Mutating a minibinder against a Fusobacterium helix-turn-helix regulator

The target is a helix-turn-helix transcriptional regulator from Fusobacterium, or possibly one domain of it.

Target sequence: MKGDLSKFLAIKRIENNENLFDMARKLDISIAYLSSIENGKREIPRDFFEKIKKNYNLNLSEEEKLKKIISYTKKIVIDMKELSEDRKDISLRYARKIQSLSEEKLRKLREILWEEENDDDFE

Starting minibinder: SDRIARAQAELDRRVDEVAAGAPSADDLERLGDLALRALDRVEDWIDEVEREEPDEERIARLQRRADEAFDRVFRRIERLRAAQ

Folding the sequences together gives this model.
């Protein structure tokens, strides 16, 4: 149930001897809001990276990790307007299925999307 | 909505009970965890409402109401911790 952002922030709280209330106060956001974005229930605000960087001393590795985590939580909108019917159908099915795909099916999808030419050479 | 008000009322009763019992730091931590779990359940419910009938304005309103209700509970807990 805990995602990558929740783990990152929990580690920062432990390192600083803080609880969730302390972090919310430092970031100048409500406790409910912090909990919700940490658990992926709400979109991360545009200024969240800067708030964390301002209030916590992140090394370069931590900064890059946080940027990646934030990018993974963004809502992505697919504009159907110019898509072929097949692409519309696939996009809609993708949107419905992606959260529930088995690990086996997810692996196969990853192979397709990450360009299988390296896998093709493997044969 | 009714689900948010019920959660808040139940949490307010638990805060009252804990406050009356001369709470330890552990009592207050458990109370905070309980409130966070209740918030998670309300947020899951809001997600279900969105899936069944998408309505951006209604969902935003439910989220704001949940934020307001739970922040009041969290502030009560925070005041008890500060009084330690």
């Amino acid at each position: 149930m805990k995602g990558d952002l929740s783990k990152f922030l929990a580690i920062k709280r432990i390192e600083n001897n803080e609880n969730l209330f302390d972090m919310a106060r430092k970031l100048d956001i409500s406790i409910a809001y912090l909990s919700s974005i940490e658990n992926g229930k709400r979109e991360i605000p545009r200024d969240f990276f800067e708030k964390i960087k301002k209030n916590y001393n992140l090394n370069l590795s931590e900064e890059e990790k946080l940027k990646k985590i934030i990018s993974y939580t963004k809502k992505i909108v697919i504009d159907m307007k110019e898509l072929s019917e097949d692409r519309k159908d696939i996009s809609l099915r993708y949107a419905r299925k992606i959260q529930s795909l088995s690990e086996e099916k997810l692996r196969k999808l990853r192979e397709i999307l990450w360009e299988e030419e390296n896998d093709d050479d493997f044969e | 909505s009714d689900r948010i008000a019920r959660a808040q009322a139940e949490l307010d009763r638990r805060v009252d009970e804990v406050a009356a019992g001369a709470p330890s730091a552990d009592d207050l931590e458990r109370l905070g965890d309980l409130a966070l779990r209740a918030l998670d359940r309300v947020e899951d419910w809001i997600d279900e409402v969105e899936r069944e009938e998408p309505d951006e304005e209604r969902i935003a309103r439910l989220q704001r109401r949940a934020d307001e209700a739970f922040d009041r509970v969290f502030r009560r807990i925070e005041r008890l911790r500060a009084a330690q």

Every structure and outcome here is a computed prediction, and none has been checked by experiment.

The first variant is D67E. In the binder's third helix, Asp67 forms a salt bridge with the target's Arg42. Is the mutation predicted to be affinity-enhancing, affinity-reducing or affinity-neutral?

Result: Affinity-enhancing, as modelled, and this variant becomes the current lead. Glu67 keeps the salt bridge, hydrogen-bonds to the target's Ser30 and packs against Tyr33, while the binder's Glu43 gives up its own bridge to Arg42. The extra methylene probably lets the same charge reach further.

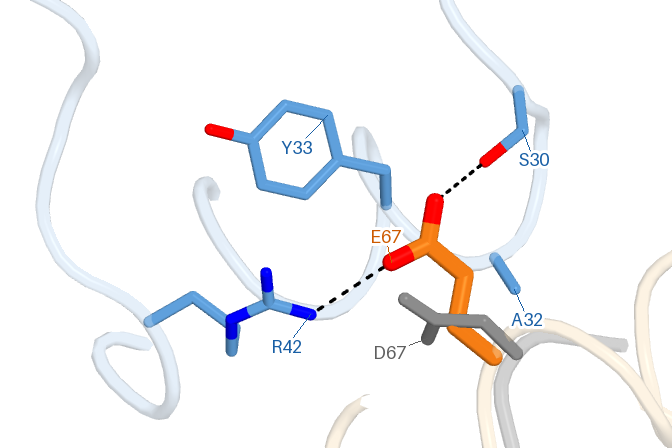
D67E near target residues Ser30, Ala32, Tyr33 and Arg42, with the old side chain gray, the new one orange and the target's residues blue. In every panel, a dashed line is a polar contact in that particular model; the discussion ignores those that don't recur across predictions.

In the same helix, the binder's Gln63 hydrogen-bonds to the backbone of target Lys41 and rests against Arg42. Is Q63S favourable or unfavourable for predicted binding?

Result: Unfavourable. Ser63 makes no lasting contact with the target, and is presumably too short to reach this loop.

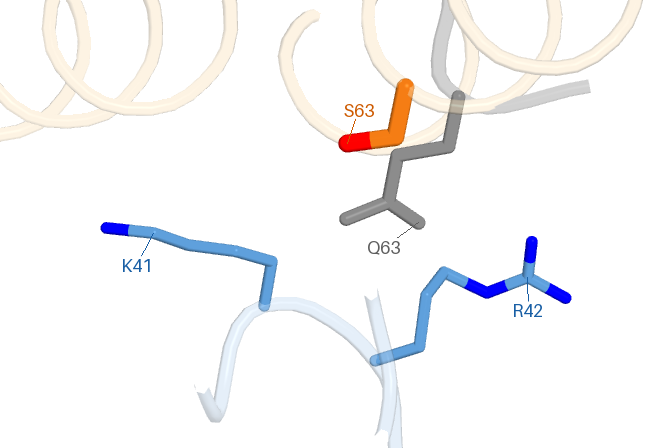
Q63S beside the target's Lys41 and Arg42.

Further along that helix, Phe74 lies against a hydrophobic patch formed by the target's Phe21, Ile31 and Ala32. What consequence does F74Y have for modelled binding?

Result: Predicted binding becomes weaker. Tyr74 touches the same patch, but binder Gln63 loses its backbone hydrogen bond and Glu67 leaves target Tyr33. The added hydroxyl may be awkward in nonpolar surroundings.

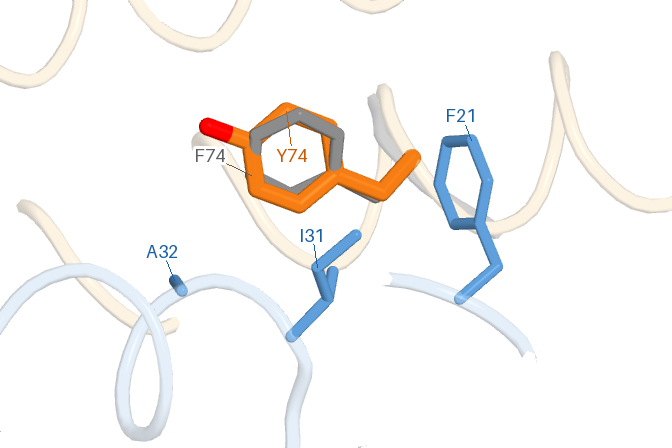
F74Y with the target's Phe21, Ile31 and Ala32.

In the binder's second helix, Glu43 hydrogen-bonds to target Ser36 and packs against both it and Lys41. How does E43W affect the computed affinity?

Result: Predicted affinity increases, and E43W joins D67E in the current lead. Trp43 hydrogen-bonds to the target's Ser35 and spreads over Ser35, Ser36, Asn39 and Lys41. Binder Asp44 loses its salt bridge to Lys41, while Asp40 gains one to Lys2. The indole probably suits this polar surface by combining a broad face with a hydrogen-bond donor.

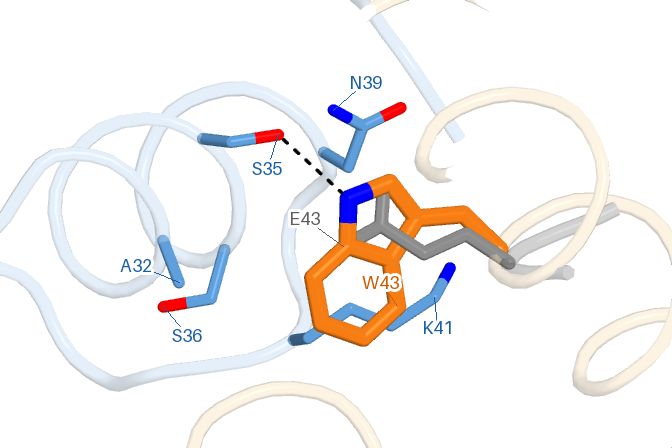
E43W with the target's Ala32, Ser35, Ser36, Asn39 and Lys41, the old binder overlaid on the new pose.

Leu36, also in the binder's second helix, touches the target's Leu20 and Phe21. Going by predicted binding, would we regret ordering L36I?

Result: Not really; modelled binding is about the same, and the lead keeps leucine. Ile36 meets the same residues, suggesting that either branching pattern serves this greasy spot.

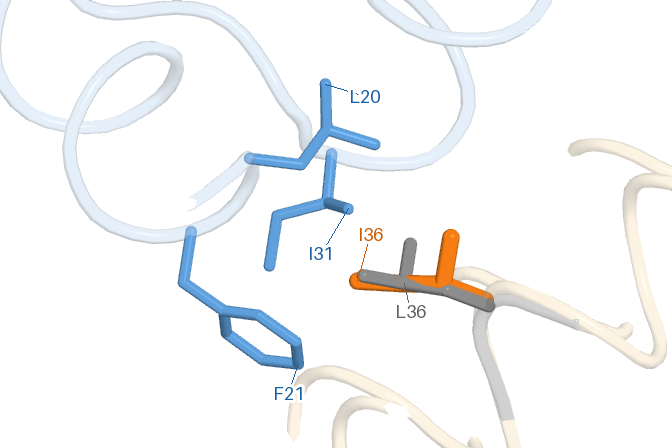
L36I near the target's Leu20, Phe21 and Ile31.

The binder's Trp43 covers target Ser35, Ser36, Asn39 and Lys41. Before W43N goes on the order sheet, is it expected to hurt binding?

Result: Yes, predicted binding suffers badly. Asn43 hydrogen-bonds to Ser36 and touches Lys41, but leaves Ser35 and Asn39, and binder Asp40 loses its bridge to target Lys2. A hydrogen bond apparently cannot replace the ring's coverage.

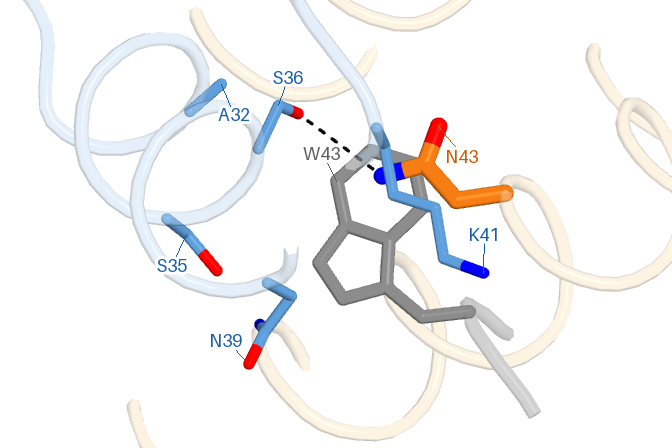
W43N among the target's Ala32, Ser35, Ser36, Asn39 and Lys41.

The next variant combines L39A and E67I. Leu39, in the binder's second helix, packs against target Ala32. In the current lead, Glu67 lies against the target's Ala32, Ser36 and Arg42, with a hydrogen bond to Ser36 and a salt bridge to Arg42. Does the pair enhance predicted affinity, reduce it or leave it alone?

Result: It sharply reduces predicted affinity, and the binder cannot be placed reliably on the target. Lost packing or lost charge could be responsible, but the two cannot be separated here.

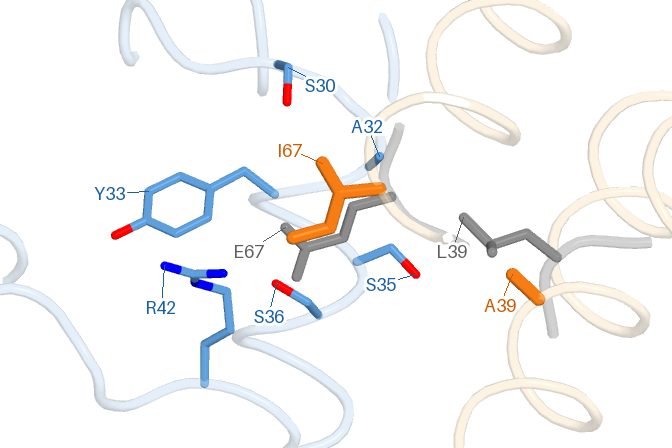
L39A and E67I with the target's Ser30, Ala32, Tyr33, Ser35, Ser36 and Arg42.

Near the end of the binder's third helix, Glu78 touches target Phe21 and forms a salt bridge with Arg25. Do the predictions make E78N favourable or unfavourable?

Result: Neither; it looks neutral and is not carried forward. Asn78 stays against Phe21 without the salt bridge, while binder Arg81 pairs with target Asp22. The original bridge may contribute little, or the new one may compensate.

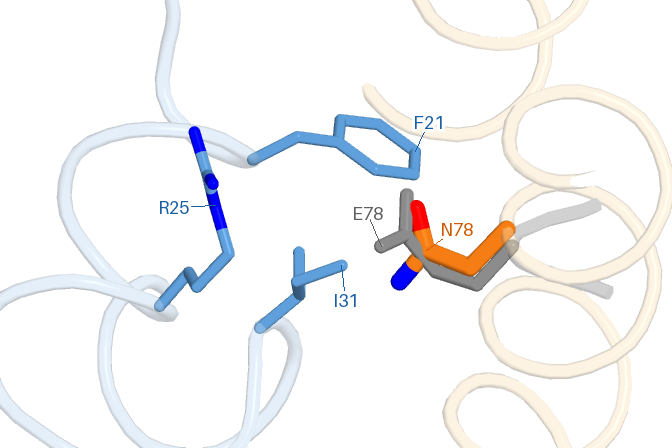
E78N near the target's Phe21, Arg25 and Ile31.

The binder's Phe74 spans target Phe21, Ile31 and Ala32. What does F74V do to predicted binding?

Result: Modelled binding becomes much weaker. Val74 still touches Phe21 and Ile31, but both it and binder Asp71 lose contact with Ala32. The binder's Phe70 now meets Ile31 and Ala32, yet this apparently cannot make up for the missing ring.

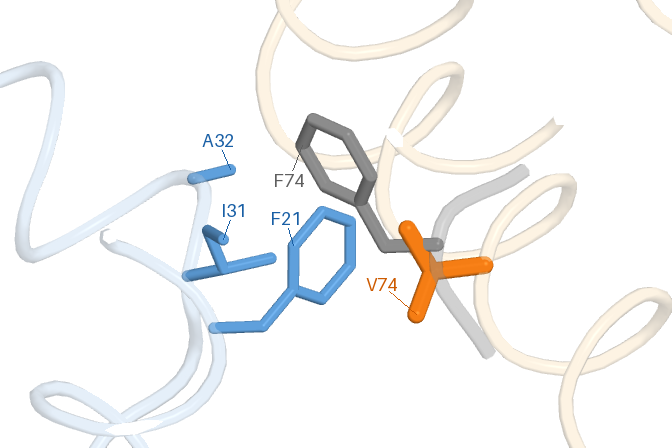
F74V against the target's Phe21, Ile31 and Ala32.

E67D restores the starting residue where the binder's Glu67 engages target Ala32, Ser36 and Arg42. What is its effect on modelled affinity?

Result: Predicted affinity decreases steeply. Aspartate holds only the Arg42 salt bridge, and binder Asp71 comes away from Ala32. Since the charge is unchanged, reach is the likely difference, as in the first variant.

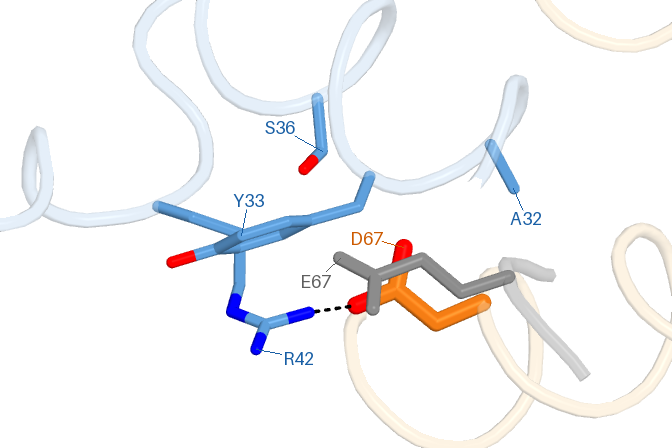
E67D with the target's Ala32, Tyr33, Ser36 and Arg42.

E67H puts an imidazole in place of that same glutamate, which bonds to the target's Ser36 and Arg42. Is this an order we would expect to regret?

Result: Probably; predicted binding gets worse. His67 packs against Ala32 and Tyr33 and hydrogen-bonds to Arg42, but the salt bridge and Ser36 contact disappear, as do binder Asp71's hydrogen bonds. The position seems to need negative charge as well as reach.

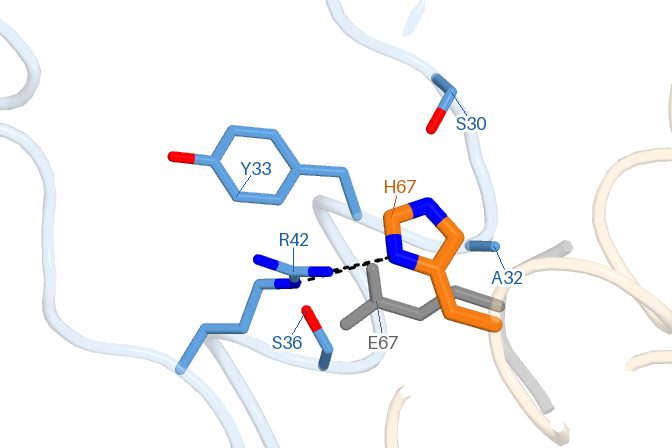
E67H among the target's Ser30, Ala32, Tyr33, Ser36 and Arg42.

One turn along the binder's third helix, Asp71 hydrogen-bonds to target Ser30 and to the backbone of Ala32, against which it also packs. Before we order D71E, do the predictions say it harms binding?

Result: No, it is essentially neutral in the model, and aspartate stays. Glu71 merely rests against Ser30, and binder Leu39 leaves Ala32. The contacts do not explain why these losses cost so little.

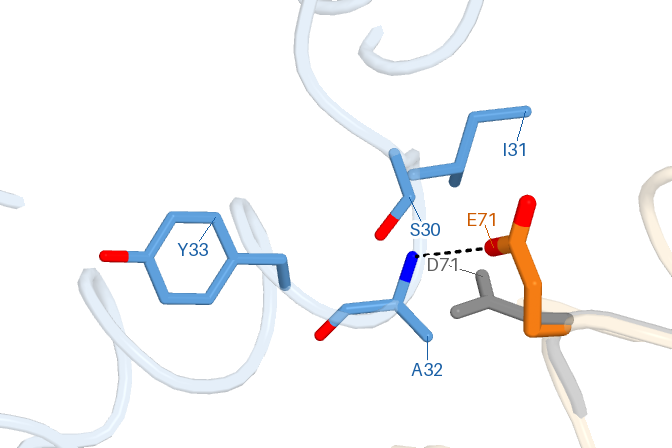
D71E near the target's Ser30, Ile31, Ala32 and Tyr33.

In the current lead, the binder's Gln63 just packs against target Lys41. Would you class Q63W as enhancing, reducing or neutral for predicted affinity?

Result: Affinity-reducing, as computed. Trp63 also touches Lys41, while binder Asp71 stops packing against Ala32. The bulk brings no new partner and may shift the helix, though the contacts offer little explanation.

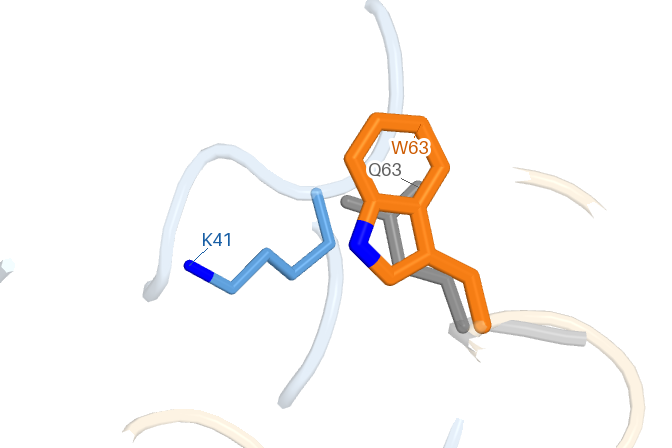
Q63W beside the target's Lys41.

E67Y and D71F together replace two of the binder's acids with aromatic rings. Glu67 engages target Ala32, Ser36 and Arg42, while Asp71 engages Ser30 and Ala32. Is the combination favourable or unfavourable for modelled binding?

Result: Strongly unfavourable, with no trustworthy bound arrangement predicted. The rings may crowd the surface, and neither can form a salt bridge, but the loss cannot be assigned to either mutation alone.

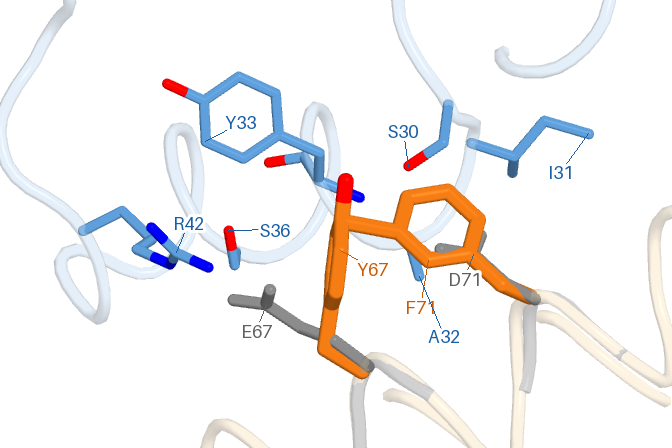
E67Y and D71F, overlaid on the earlier design's pose, with the target's Ser30, Ile31, Ala32, Tyr33, Ser36 and Arg42.

Q63R changes the binder glutamine that rests against target Lys41. What follows for predicted binding?

Result: It is predicted to become weaker. Arg63 keeps the packing but brings a positive charge close to the lysine's own, so repulsion is the likely cause.

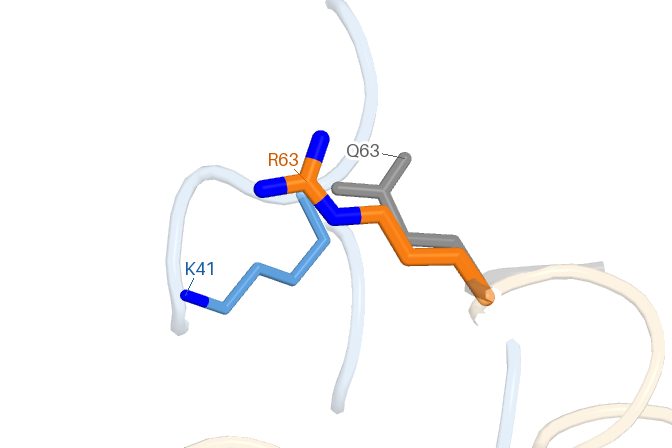
Q63R next to the target's Lys41.

Now W43N and E67D come together. The binder's Trp43 covers target Ser35, Ser36, Asn39 and Lys41, and Glu67 meets Ala32, Ser36 and Arg42. How does the pair affect computed affinity?

Result: Predicted affinity decreases, though less than with either mutation alone. Asn43 hydrogen-bonds to Ser36 and Arg42 and touches Lys41, while Asp67 keeps only its salt bridge. Binder Gln63 also engages Arg42. These extra contacts with the arginine might soften the loss, but that is uncertain.

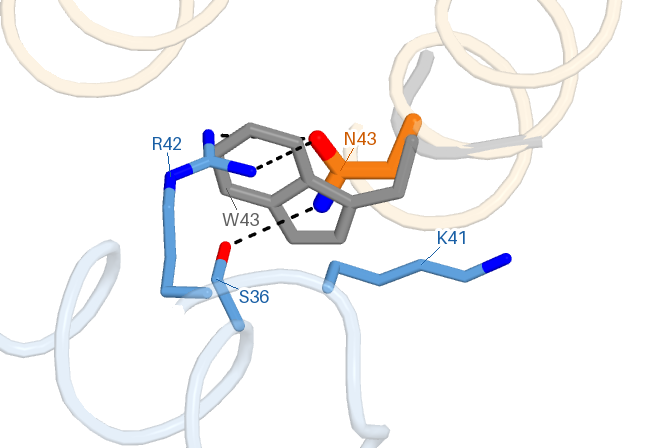
W43N with the target's Ser36, Lys41 and Arg42, the old binder overlaid on the new pose.

F74A leaves a methyl group where the binder's Phe74 meets target Phe21, Ile31 and Ala32. Judging by predicted binding, would we be sorry to have ordered it?

Result: Very probably; modelled binding gets far worse. Ala74 remains near Phe21 and Ile31 but loses Ala32. As with valine, a small hydrophobic group seems unable to cover the patch.

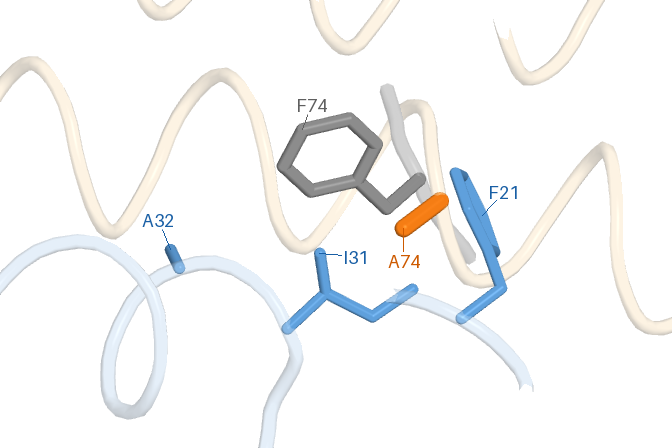
F74A with the target's Phe21, Ile31 and Ala32.

The binder's Leu39 sits against target Ala32. Before L39F is added to the order, should we expect it to hurt binding?

Result: Yes, predicted binding suffers severely, and no dependable docked structure emerges. With no contacts to inspect, we can only infer that the ring is too bulky for the space.

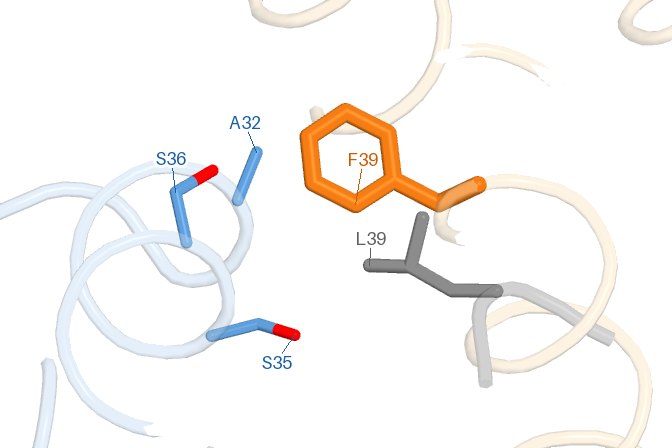
L39F near the target's Ala32, Ser35 and Ser36.

This variant pairs L36I with Q63E. The binder's Leu36 touches target Leu20 and Phe21, and its Gln63 touches Lys41. Is the pair predicted to be affinity-enhancing, affinity-reducing or affinity-neutral?

Result: Affinity-enhancing in the model, and both mutations enter the current lead. Each new residue keeps its predecessor's partners, while binder Asp71 lets go of Ala32. L36I alone was neutral, which points to Q63E or to the combination. A negative charge near Lys41 plausibly helps, just as a positive one hurt, although Glu63 shows no salt bridge.

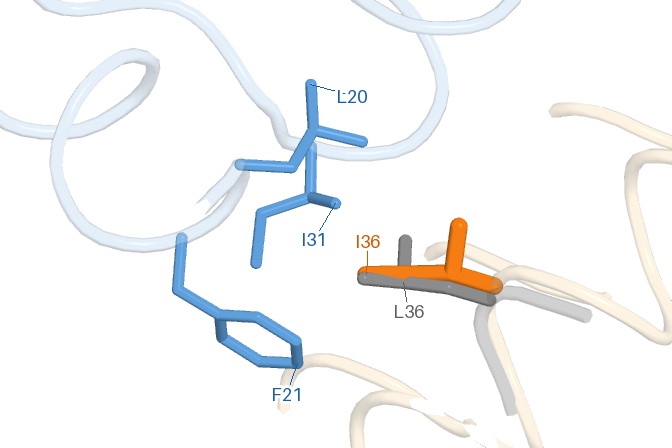
L36I with the target's Leu20, Phe21 and Ile31.

That variant is the best overall. It carries L36I, E43W, Q63E and D67E, has a confidently modelled interface, and is predicted to bind far better than the starting design.

Final sequence: SDRIARAQAELDRRVDEVAAGAPSADDLERLGDLAIRALDRVWDWIDEVEREEPDEERIARLERRAEEAFDRVFRRIERLRAAQ

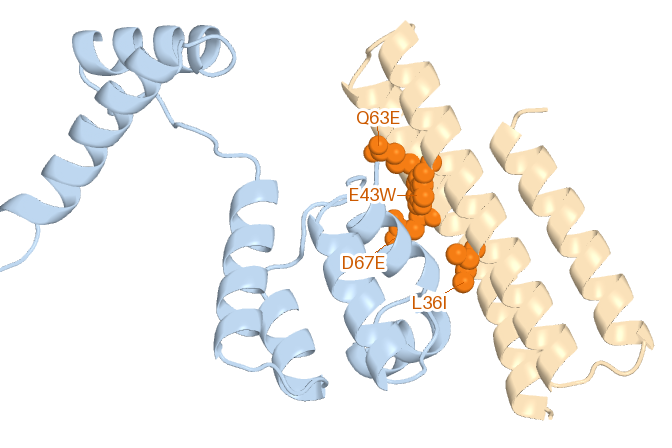
The whole final complex, with the target pale blue, the binder pale orange and the side chains that differ from the start as orange spheres.

So what does this target want from a binder? On its hydrophobic side, the predictions favour phenylalanine at binder position 74, over target Phe21, Ile31 and Ala32. They favour leucine at 39 against Ala32, and accept leucine or isoleucine at 36 against Leu20 and Phe21. At 43 they favour tryptophan, spread across the target's Ser35, Ser36, Asn39 and Lys41.

Near the target's basic loop, they favour glutamate at binder position 67, paired with Arg42, and less certainly at 63, beside Lys41. In the final model, the binder's Asp40 and Asp47 add salt bridges to Lys2 and Lys41, though neither was varied. Binder positions 71 and 78 look more forgiving, tolerating glutamate and asparagine respectively.

The predictions argue against shrinking binder residues 43, 67 or 74, adding a hydroxyl to the ring at 74, removing the charge at 67, putting phenylalanine at 39, or placing serine, tryptophan or arginine at 63.